# An antibody Fv against cyanobacterial phosphoglycerate mutase

The Fv covered a broad surface of this cyanobacterial phosphoglycerate mutase, spanning helices near the N terminus, a loop rich in tryptophan and acidic residues, a neighboring helical patch and the C-terminal tail. All structures and outcomes here were computed, with each mutation's effect inferred from a predicted complex rather than measured.

Target: MWIVRHGNRHDFVYPEWFNYAEKKYDPPLSEDGIIQAKAVAKRLEKEPIKHIFCSPFLRAIETAYPIAIALNLPIKIESGLGEWHNNDWMETKPLTQYPDNLEKKYLDVINLDYQPQIYPPYPETLEEIYQRTAQTTKILTNYHNPLIVGHSVAIQGMIKALLENEYQPITIPLCSLSKLRYIDDKWQWELKADTSHLSHLPPPIIAH

Starting Fv: VH: EVQLVESGGGLIQPGGSLRLSCAASGLTINTYAMSWVRQAPGKGLEWVSVIKASGKTYYADSVKGRFTISRDNSKNTLYLQMNSLRAEDTAVYYCARVYGPRLSWGQGTLVTVSS VL: DIQMTQSPSSLSASVGDRVTITCQASQDIVDLLNWYQQKPGKAPKLLIYDASTLQTGVPSRFSGSGSGTDFTFTISSLQPEDIATYYCQQGPSLPWTFGQGTRLEIK

Structure prediction before any mutation:
Amino acid sequence: MWIVRHGNRHDFVYPEWFNYAEKKYDPPLSEDGIIQAKAVAKRLEKEPIKHIFCSPFLRAIETAYPIAIALNLPIKIESGLGEWHNNDWMETKPLTQYPDNLEKKYLDVINLDYQPQIYPPYPETLEEIYQRTAQTTKILTNYHNPLIVGHSVAIQGMIKALLENEYQPITIPLCSLSKLRYIDDKWQWELKADTSHLSHLPPPIIAH
Amino acid sequence: EVQLVESGGGLIQPGGSLRLSCAASGLTINTYAMSWVRQAPGKGLEWVSVIKASGKTYYADSVKGRFTISRDNSKNTLYLQMNSLRAEDTAVYYCARVYGPRLSWGQGTLVTVSS
Amino acid sequence: DIQMTQSPSSLSASVGDRVTITCQASQDIVDLLNWYQQKPGKAPKLLIYDASTLQTGVPSRFSGSGSGTDFTFTISSLQPEDIATYYCQQGPSLPWTFGQGTRLEIK
């Protein structure tokens, strides 16, 4: 199983975007975020990935897009991979551009016949996002060689579910790549939140 | 470009009242959650209150019932009404814009509660 | 409420030294921890958010790591302008809580 955190966000580069955004909690990738997404896509282009699952949030879809092109695979949108519904920083249930307002180029690579299996409640406690990402993980491990594109807290919950008693929390940088393999009746690390595909790039732009 | 300028601090006797103001520029105050955080002289940081973009308000237990956070959207200004002031309320009060869990701070205004 | 325990409370080091400050949360906060620098008489300034992500304009000698309950803030080579008090802050839930601070001084 391959796991990618989305690239850098437009609102991290231009915080004023929040003043005029219609979907305030669904920012697209920033320009440097798009470059990061292309870098991880190049890294993954020869991997034996058979399925791409993605959060419905635009920043995740835009990260998955170059990967889908490189692998010639469709994207399956799974709402169980969505961002933490934390009402202390997202005051309302986040609205997304997907499905009704998503650009055609992204819709053209999405498998619209795939139906999300897990629908996160709003709001969620930390325990609740860990529970829904554990449920999501159990479903997605039934697929052969899946790639997951998601968010830091949701990915932490998935890693926790995969590793069980061997779980130790890790830092998950923007557009990092993790890989876990099922060996000897256990999920085990093969690659831990690696960013070597980004080493030739300047640090992400973070305003404030 | 974002600027938060606090004012209205000063010396007040215990039991008195004071209203702090925070004038904002470079942002529209009702599109963000806005917060007050205080720091007693020589001490650490303590969250005081937040008003969400929706208008919903939350308070630290130490100030609940005595302090009221509010805003005037036409003046792009955040307020903290402080009633029944105590010596332990002596602090620099910072206005902060909330963006996710991150805080962007003003310069602070000093409130001294002393007999 | 989430309690944040910061260590050490004060630290004296020489220019060029590696400085390490730790922060421990009373419960799992994932990587949602911010680090602030506060110089005397000034407002706090955000240096690092989400445990490890540097704000633009923050020198590369500053770094952060950790997830879950244990977090580390590091200055790889201390400079004179790094004299300040450093605070961690948990982000997941109200009330937002801060570590008690680490006062950093030059020897």

Numbering is sequential along each chain. Binder residues are marked VH or VL, and unmarked residues belong to the target.

## VH S54G, Y99E and P101L

Applied to the starting design, VH S54G, Y99E and P101L were predicted to strongly disfavor binding. Originally, VH S54 hydrogen-bonded to E91, VH Y99 bonded to D11 and lay against F18, and VH P101 rested on W89. The mutant could not be placed reliably. A glutamate beside acidic D11, or a CDR-H3 loop without its rigid proline, could have been responsible. The mutations were dropped.

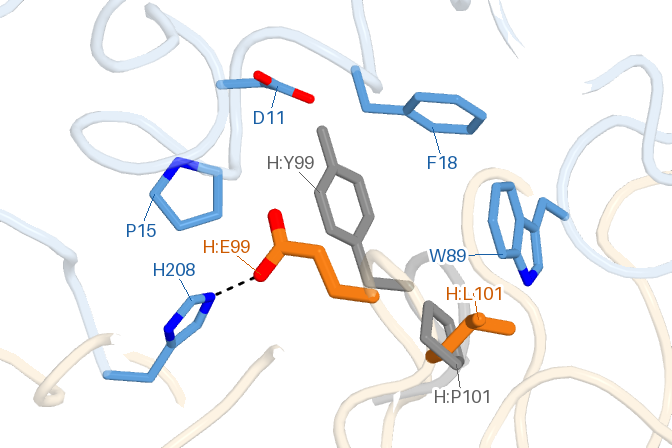
VH Y99E and P101L near target D11, F18 and W89, with old side chains gray, new ones orange and target residues blue. Dashes in these pictures mark polar contacts in a single prediction; the text goes by what most predictions agree on, which may be fewer bonds.

## VH Y58K and Y99H

When VH Y58K and Y99H were applied to the starting design, predicted binding went up. VH Y58 had made no lasting contact, whereas the lysine took over the salt bridge to D88 from VH K52. The smaller VH H99 lost the contact with F18 but kept the hydrogen bond to D11. Both residues plausibly suited their acidic partners, though neither was tested alone. This became the best design so far.

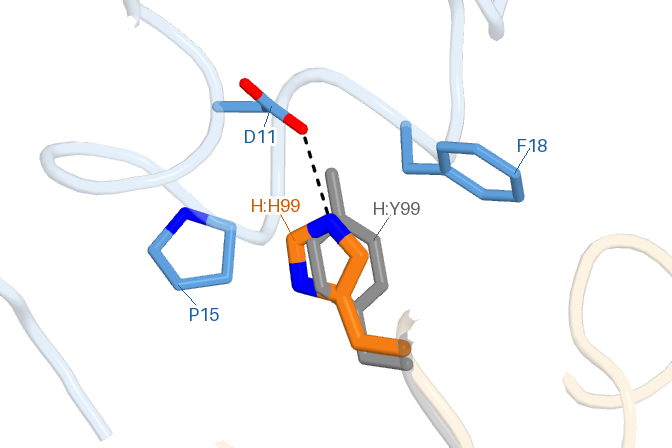
VH Y99H with target D11, P15 and F18.

## VH P101K with VL V30D and S93D

It seemed that VH P101K with VL V30D and S93D, placed in the best design so far, was highly unfavorable to predicted binding. The proline had touched W89, VL V30 had nestled against L126 and Q156, and VL S93 had grazed D88. No trustworthy arrangement emerged. Charges beside nonpolar residues and an aspartate near D88 were all plausible liabilities, and none was kept.

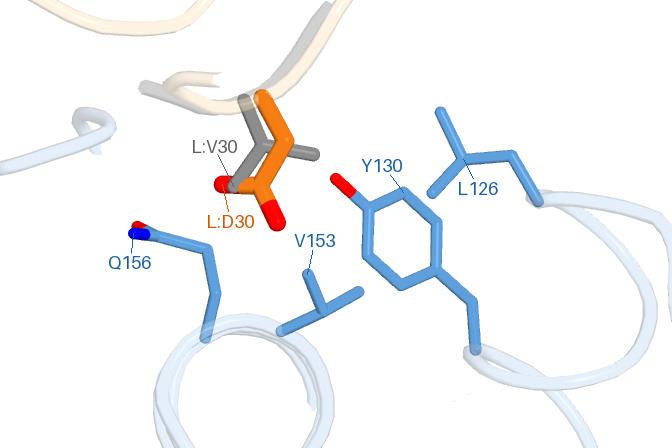
VL V30D, laid onto the earlier design's pose, with target L126, Y130, V153 and Q156.

## VH T31V with VL D50T and T53L

VH T31V with VL D50T and T53L was evaluated, and the computed call was neutral. VH residue 31 traded a backbone hydrogen bond to K24 for contact with F18. VL L53 reached L174 as well as I206, while VL residue 50 lost its faint contact with R5 and T171. Added nonpolar contact may have offset lost hydrogen bonds. The mutant was set aside.

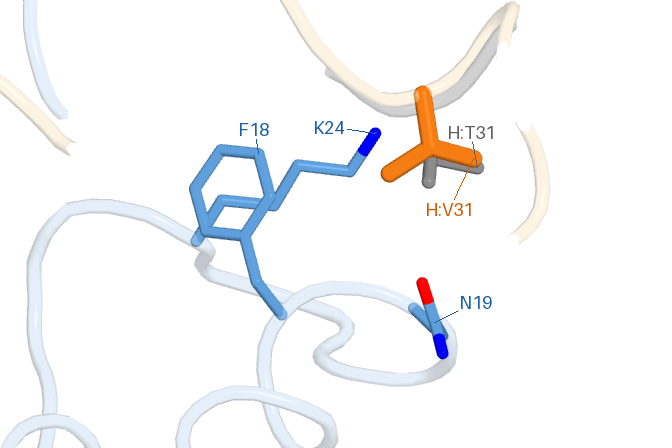
VH T31V with target F18, N19 and K24.

## VH R102V with VL L32P and P92A

Following VH R102V with VL L32P and P92A, modelled binding was enhanced. VH residue 102 exchanged a hydrogen bond to the A207 backbone for nonpolar contact with F12. VL P32 kept W89 but left W84 and V153, and VL A92 left W84 while keeping its backbone bond to N86. The salt bridge from VH K52 to D88 returned. Smaller side chains may have let the loops settle better, but the credit could not be divided. All three mutations were carried forward.

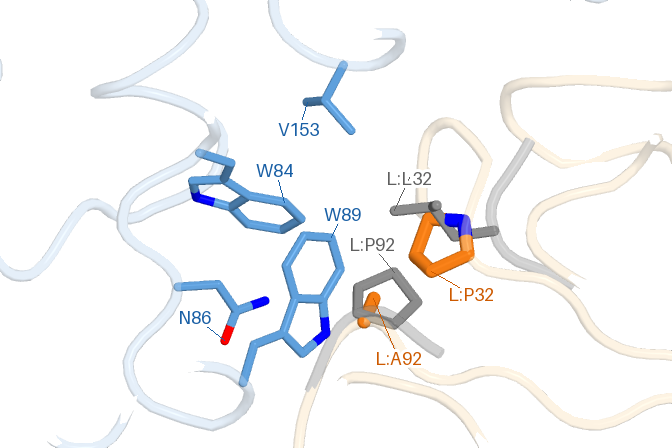
VL P92A and L32P with target W84, N86, W89 and V153.

## VH Y32V and A53Y with VL D28Y

Engineered into the best design so far, VH Y32V and A53Y with VL D28Y greatly loosened predicted binding. VH V32 still touched F18, and the new tyrosines extended the interface: VH Y53 reached K24 and Y25, and VL Y28 reached Y167 and P169. However, VH K52 lost its salt bridge to D88. The contacts did not clearly explain so large a decline, and the mutant was discarded.

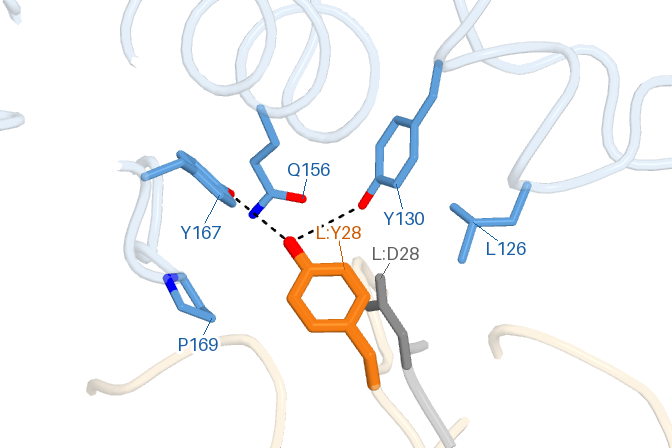
VL D28Y with target L126, Y130, Y167 and P169.

## VH R97W and G100L

Applied to the best design so far, VH R97W and G100L were predicted to disfavor binding. Both original residues had only brushed the target. The tryptophan now lay against P15 and the leucine against F12, but VH V102 lost F12 and VL Y49 lost its hydrogen bond to N8. The added bulk may have displaced existing contacts. Neither mutation was kept.

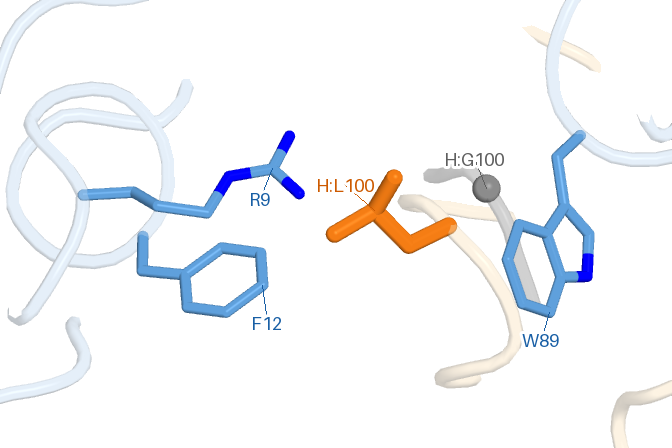
VH G100L with target R9, F12 and W89.

## VH S54P with VL Y49F

When VH S54P and VL Y49F were applied, predicted binding stayed flat. Proline, lacking an amide hydrogen, replaced the backbone bond to E91 with simple contact. Phenylalanine gave up the hydroxyl's bond to N8, kept F12, and added I206 and H208. These gains and losses may have cancelled, and the best design so far stood.

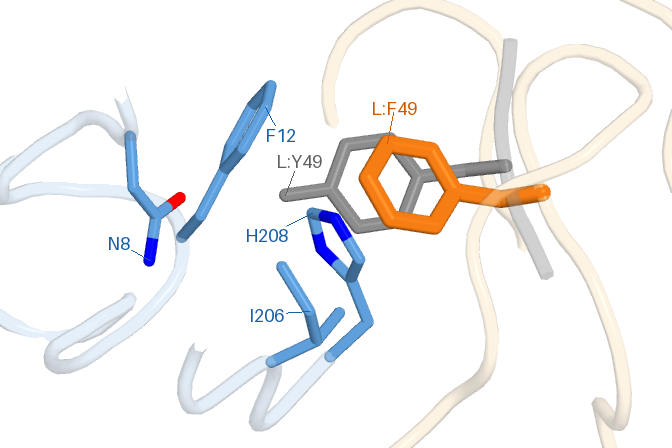
VL Y49F with target N8, F12, I206 and H208.

## VH T31Y and Y32E

VH T31Y and Y32E together seemed inconsequential for modelled binding. VH Y31 lay against F18 and N19 instead of bonding to K24, and VH E32 still contacted F18. The new ring may have compensated for the one removed next door. The pair was not retained.

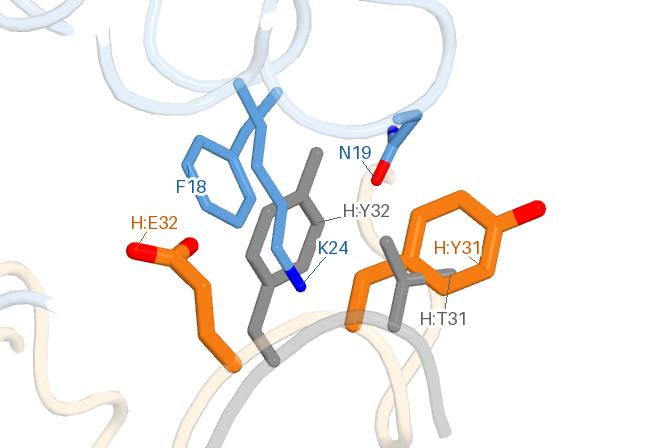
VH T31Y and Y32E with target F18, N19 and K24.

## VH P101I with VL D31R

VH P101I with VL D31R was assessed, and the prediction was strongly unfavorable. The isoleucine lost the proline's contact with W89. VL D31 had hydrogen-bonded to S152, whereas the arginine sat near the like charge of R5. The Fv shifted, and VH H99 let go of D11. Charge repulsion, an altered loop shape or both could explain this. The mutant was dropped.

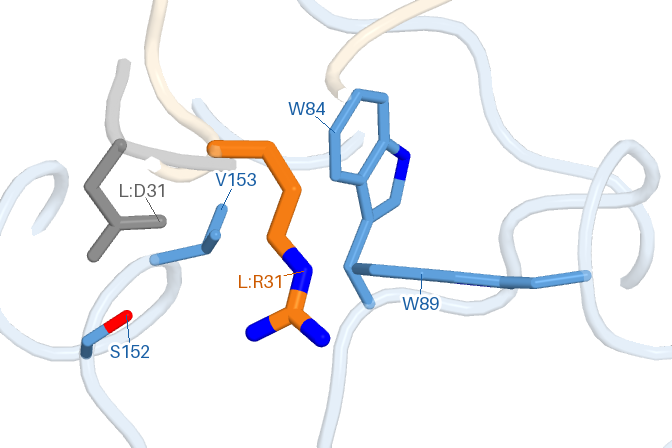
VL D31R with target W84, W89, S152 and V153.

## VH G26P, Y32W and R97I

Following VH G26P, Y32W and R97I, computed binding was sharply reduced. Proline lost the glycine's backbone bond to N19, tryptophan added P15 to the F18 contact, and isoleucine lost the arginine's slight touch on both. The Fv moved, separating VH A53 from its bond to E91 and VH P101 from W89. Reshaped loops may have unseated these more distant contacts. None of the mutations was kept.

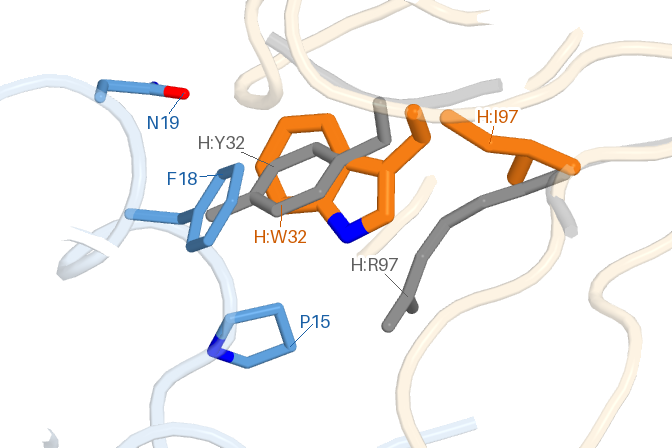
VH Y32W and R97I with target P15, F18 and N19, the old binder laid onto the new pose.

## VH G26K with VL V30N

Engineered into the best design so far, VH G26K and VL V30N preserved predicted binding. The lysine also lost the backbone bond to N19, suggesting that it was dispensable. VL N30 left L126 but hydrogen-bonded to Y130 and stayed against V153 and Q156, so this site apparently accepted an uncharged polar residue. The mutant was not adopted.

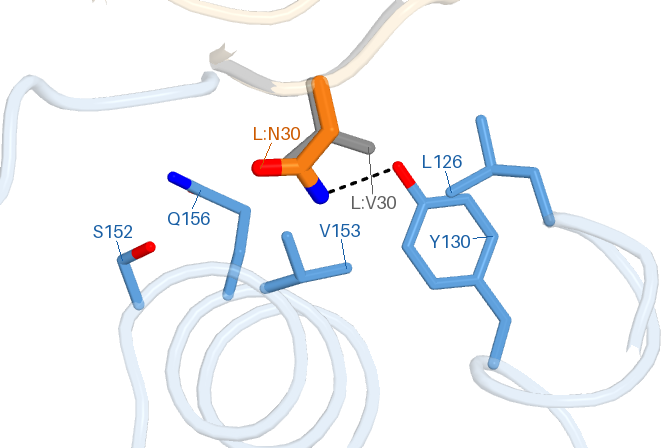
VL V30N with target L126, Y130, V153 and Q156.

## VH V98M with VL Y49L

Applied to the best design so far, VH V98M and VL Y49L were predicted to favor binding. VH residue 98 made no persistent target contact before or after. VL L49 gave up the bond to N8 and lay against F12, I206 and H208, while VH H99 also reached H208. Phenylalanine had touched the same residues without a gain, so leucine's shape, an indirect effect of methionine, or the earlier mutant's VH S54P could account for the difference. Both mutations were carried forward.

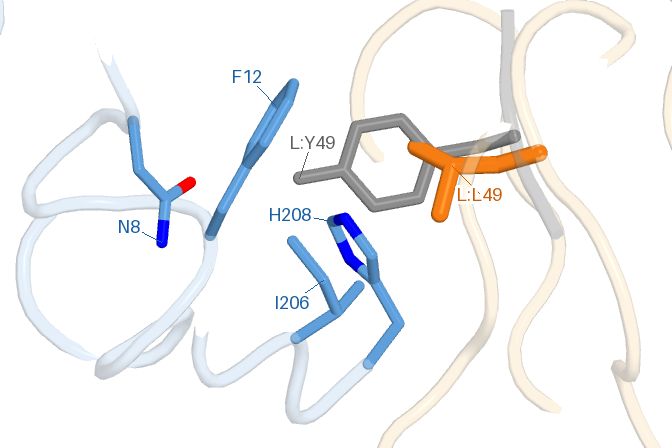
VL Y49L with target N8, F12, I206 and H208.

## VH T31H with VL A92S

When VH T31H and VL A92S were applied, expected binding stayed level. The histidine turned a glancing contact into a hydrogen bond with the N19 backbone. VL residue 92 bonded to N86 through its backbone as before, which probably explained its tolerance of serine. Neither mutation was retained.

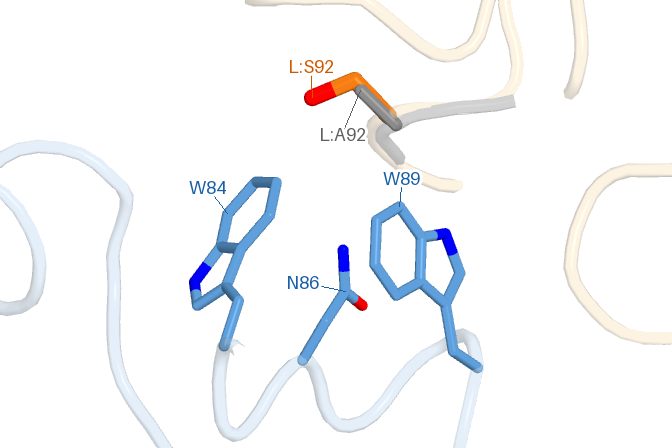
VL A92S with target W84, N86 and W89.

## VL S52R and T53A

VL S52R and T53A, placed in the best design so far, seemed unfavorable to predicted binding. The arginine made fuller contact with T171 and P173 than serine had, but alanine nearly lost the threonine's contact with I206. VH H99 also parted from D11. These losses may have outweighed the gain, and the mutant was set aside.

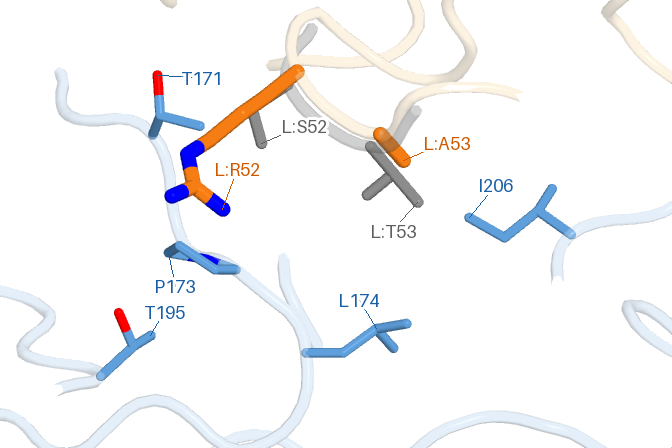
VL S52R and T53A with target T171, P173 and I206.

## The overall best design

The best design carried VH Y58K, V98M, Y99H and R102V with VL L32P, Y49L and P92A. Its interface was modelled with confidence, and its predicted binding was far better than at the start.

Final Fv: VH: EVQLVESGGGLIQPGGSLRLSCAASGLTINTYAMSWVRQAPGKGLEWVSVIKASGKTKYADSVKGRFTISRDNSKNTLYLQMNSLRAEDTAVYYCARMHGPVLSWGQGTLVTVSS VL: DIQMTQSPSSLSASVGDRVTITCQASQDIVDPLNWYQQKPGKAPKLLILDASTLQTGVPSRFSGSGSGTDFTFTISSLQPEDIATYYCQQGASLPWTFGQGTRLEIK

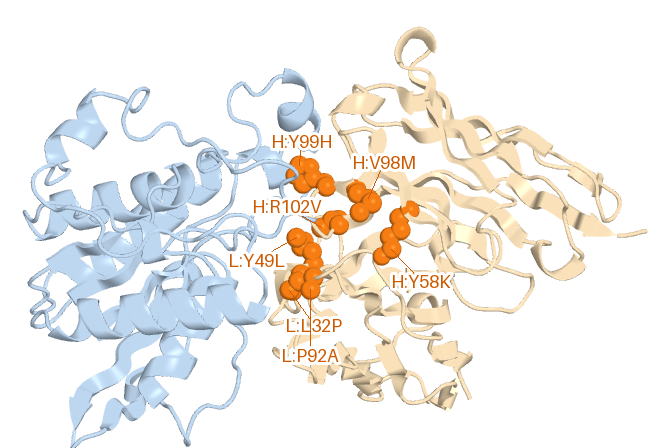
The whole final complex, with the target pale blue, the binder pale orange and side chains that differ from the start as orange spheres.

## What the target wanted

The predictions favored hydrogen-bonding or basic partners for the target's acids: VH H99 at D11, VH K52 at D88, and VH A53 and S54 at E91. VH K58 arrived with an improvement but made no lasting contact in the final model. Compact nonpolar residues suited the ring-bearing and hydrophobic surfaces, with VH P101 and VL P32 against W89, VL L49 against F12, I206 and H208, and VH V102 against H208.

VH Y32 covered F18 and N19, while VL D28, V30 and D31 engaged Y130, V153 and S152, respectively. Backbone bonds from VL T56, G66, A92 and L94 completed the interface. VH position 31 tolerated varied side chains.

The predictions argued against replacing VH P101 or R97, adding bulk to CDR-H3 at position 100, shrinking VL T53, and placing like charges near D11, D88 or R5. Each warning came from combined mutations, so individual blame remained uncertain. Extra contacts alone did not reliably improve predicted binding.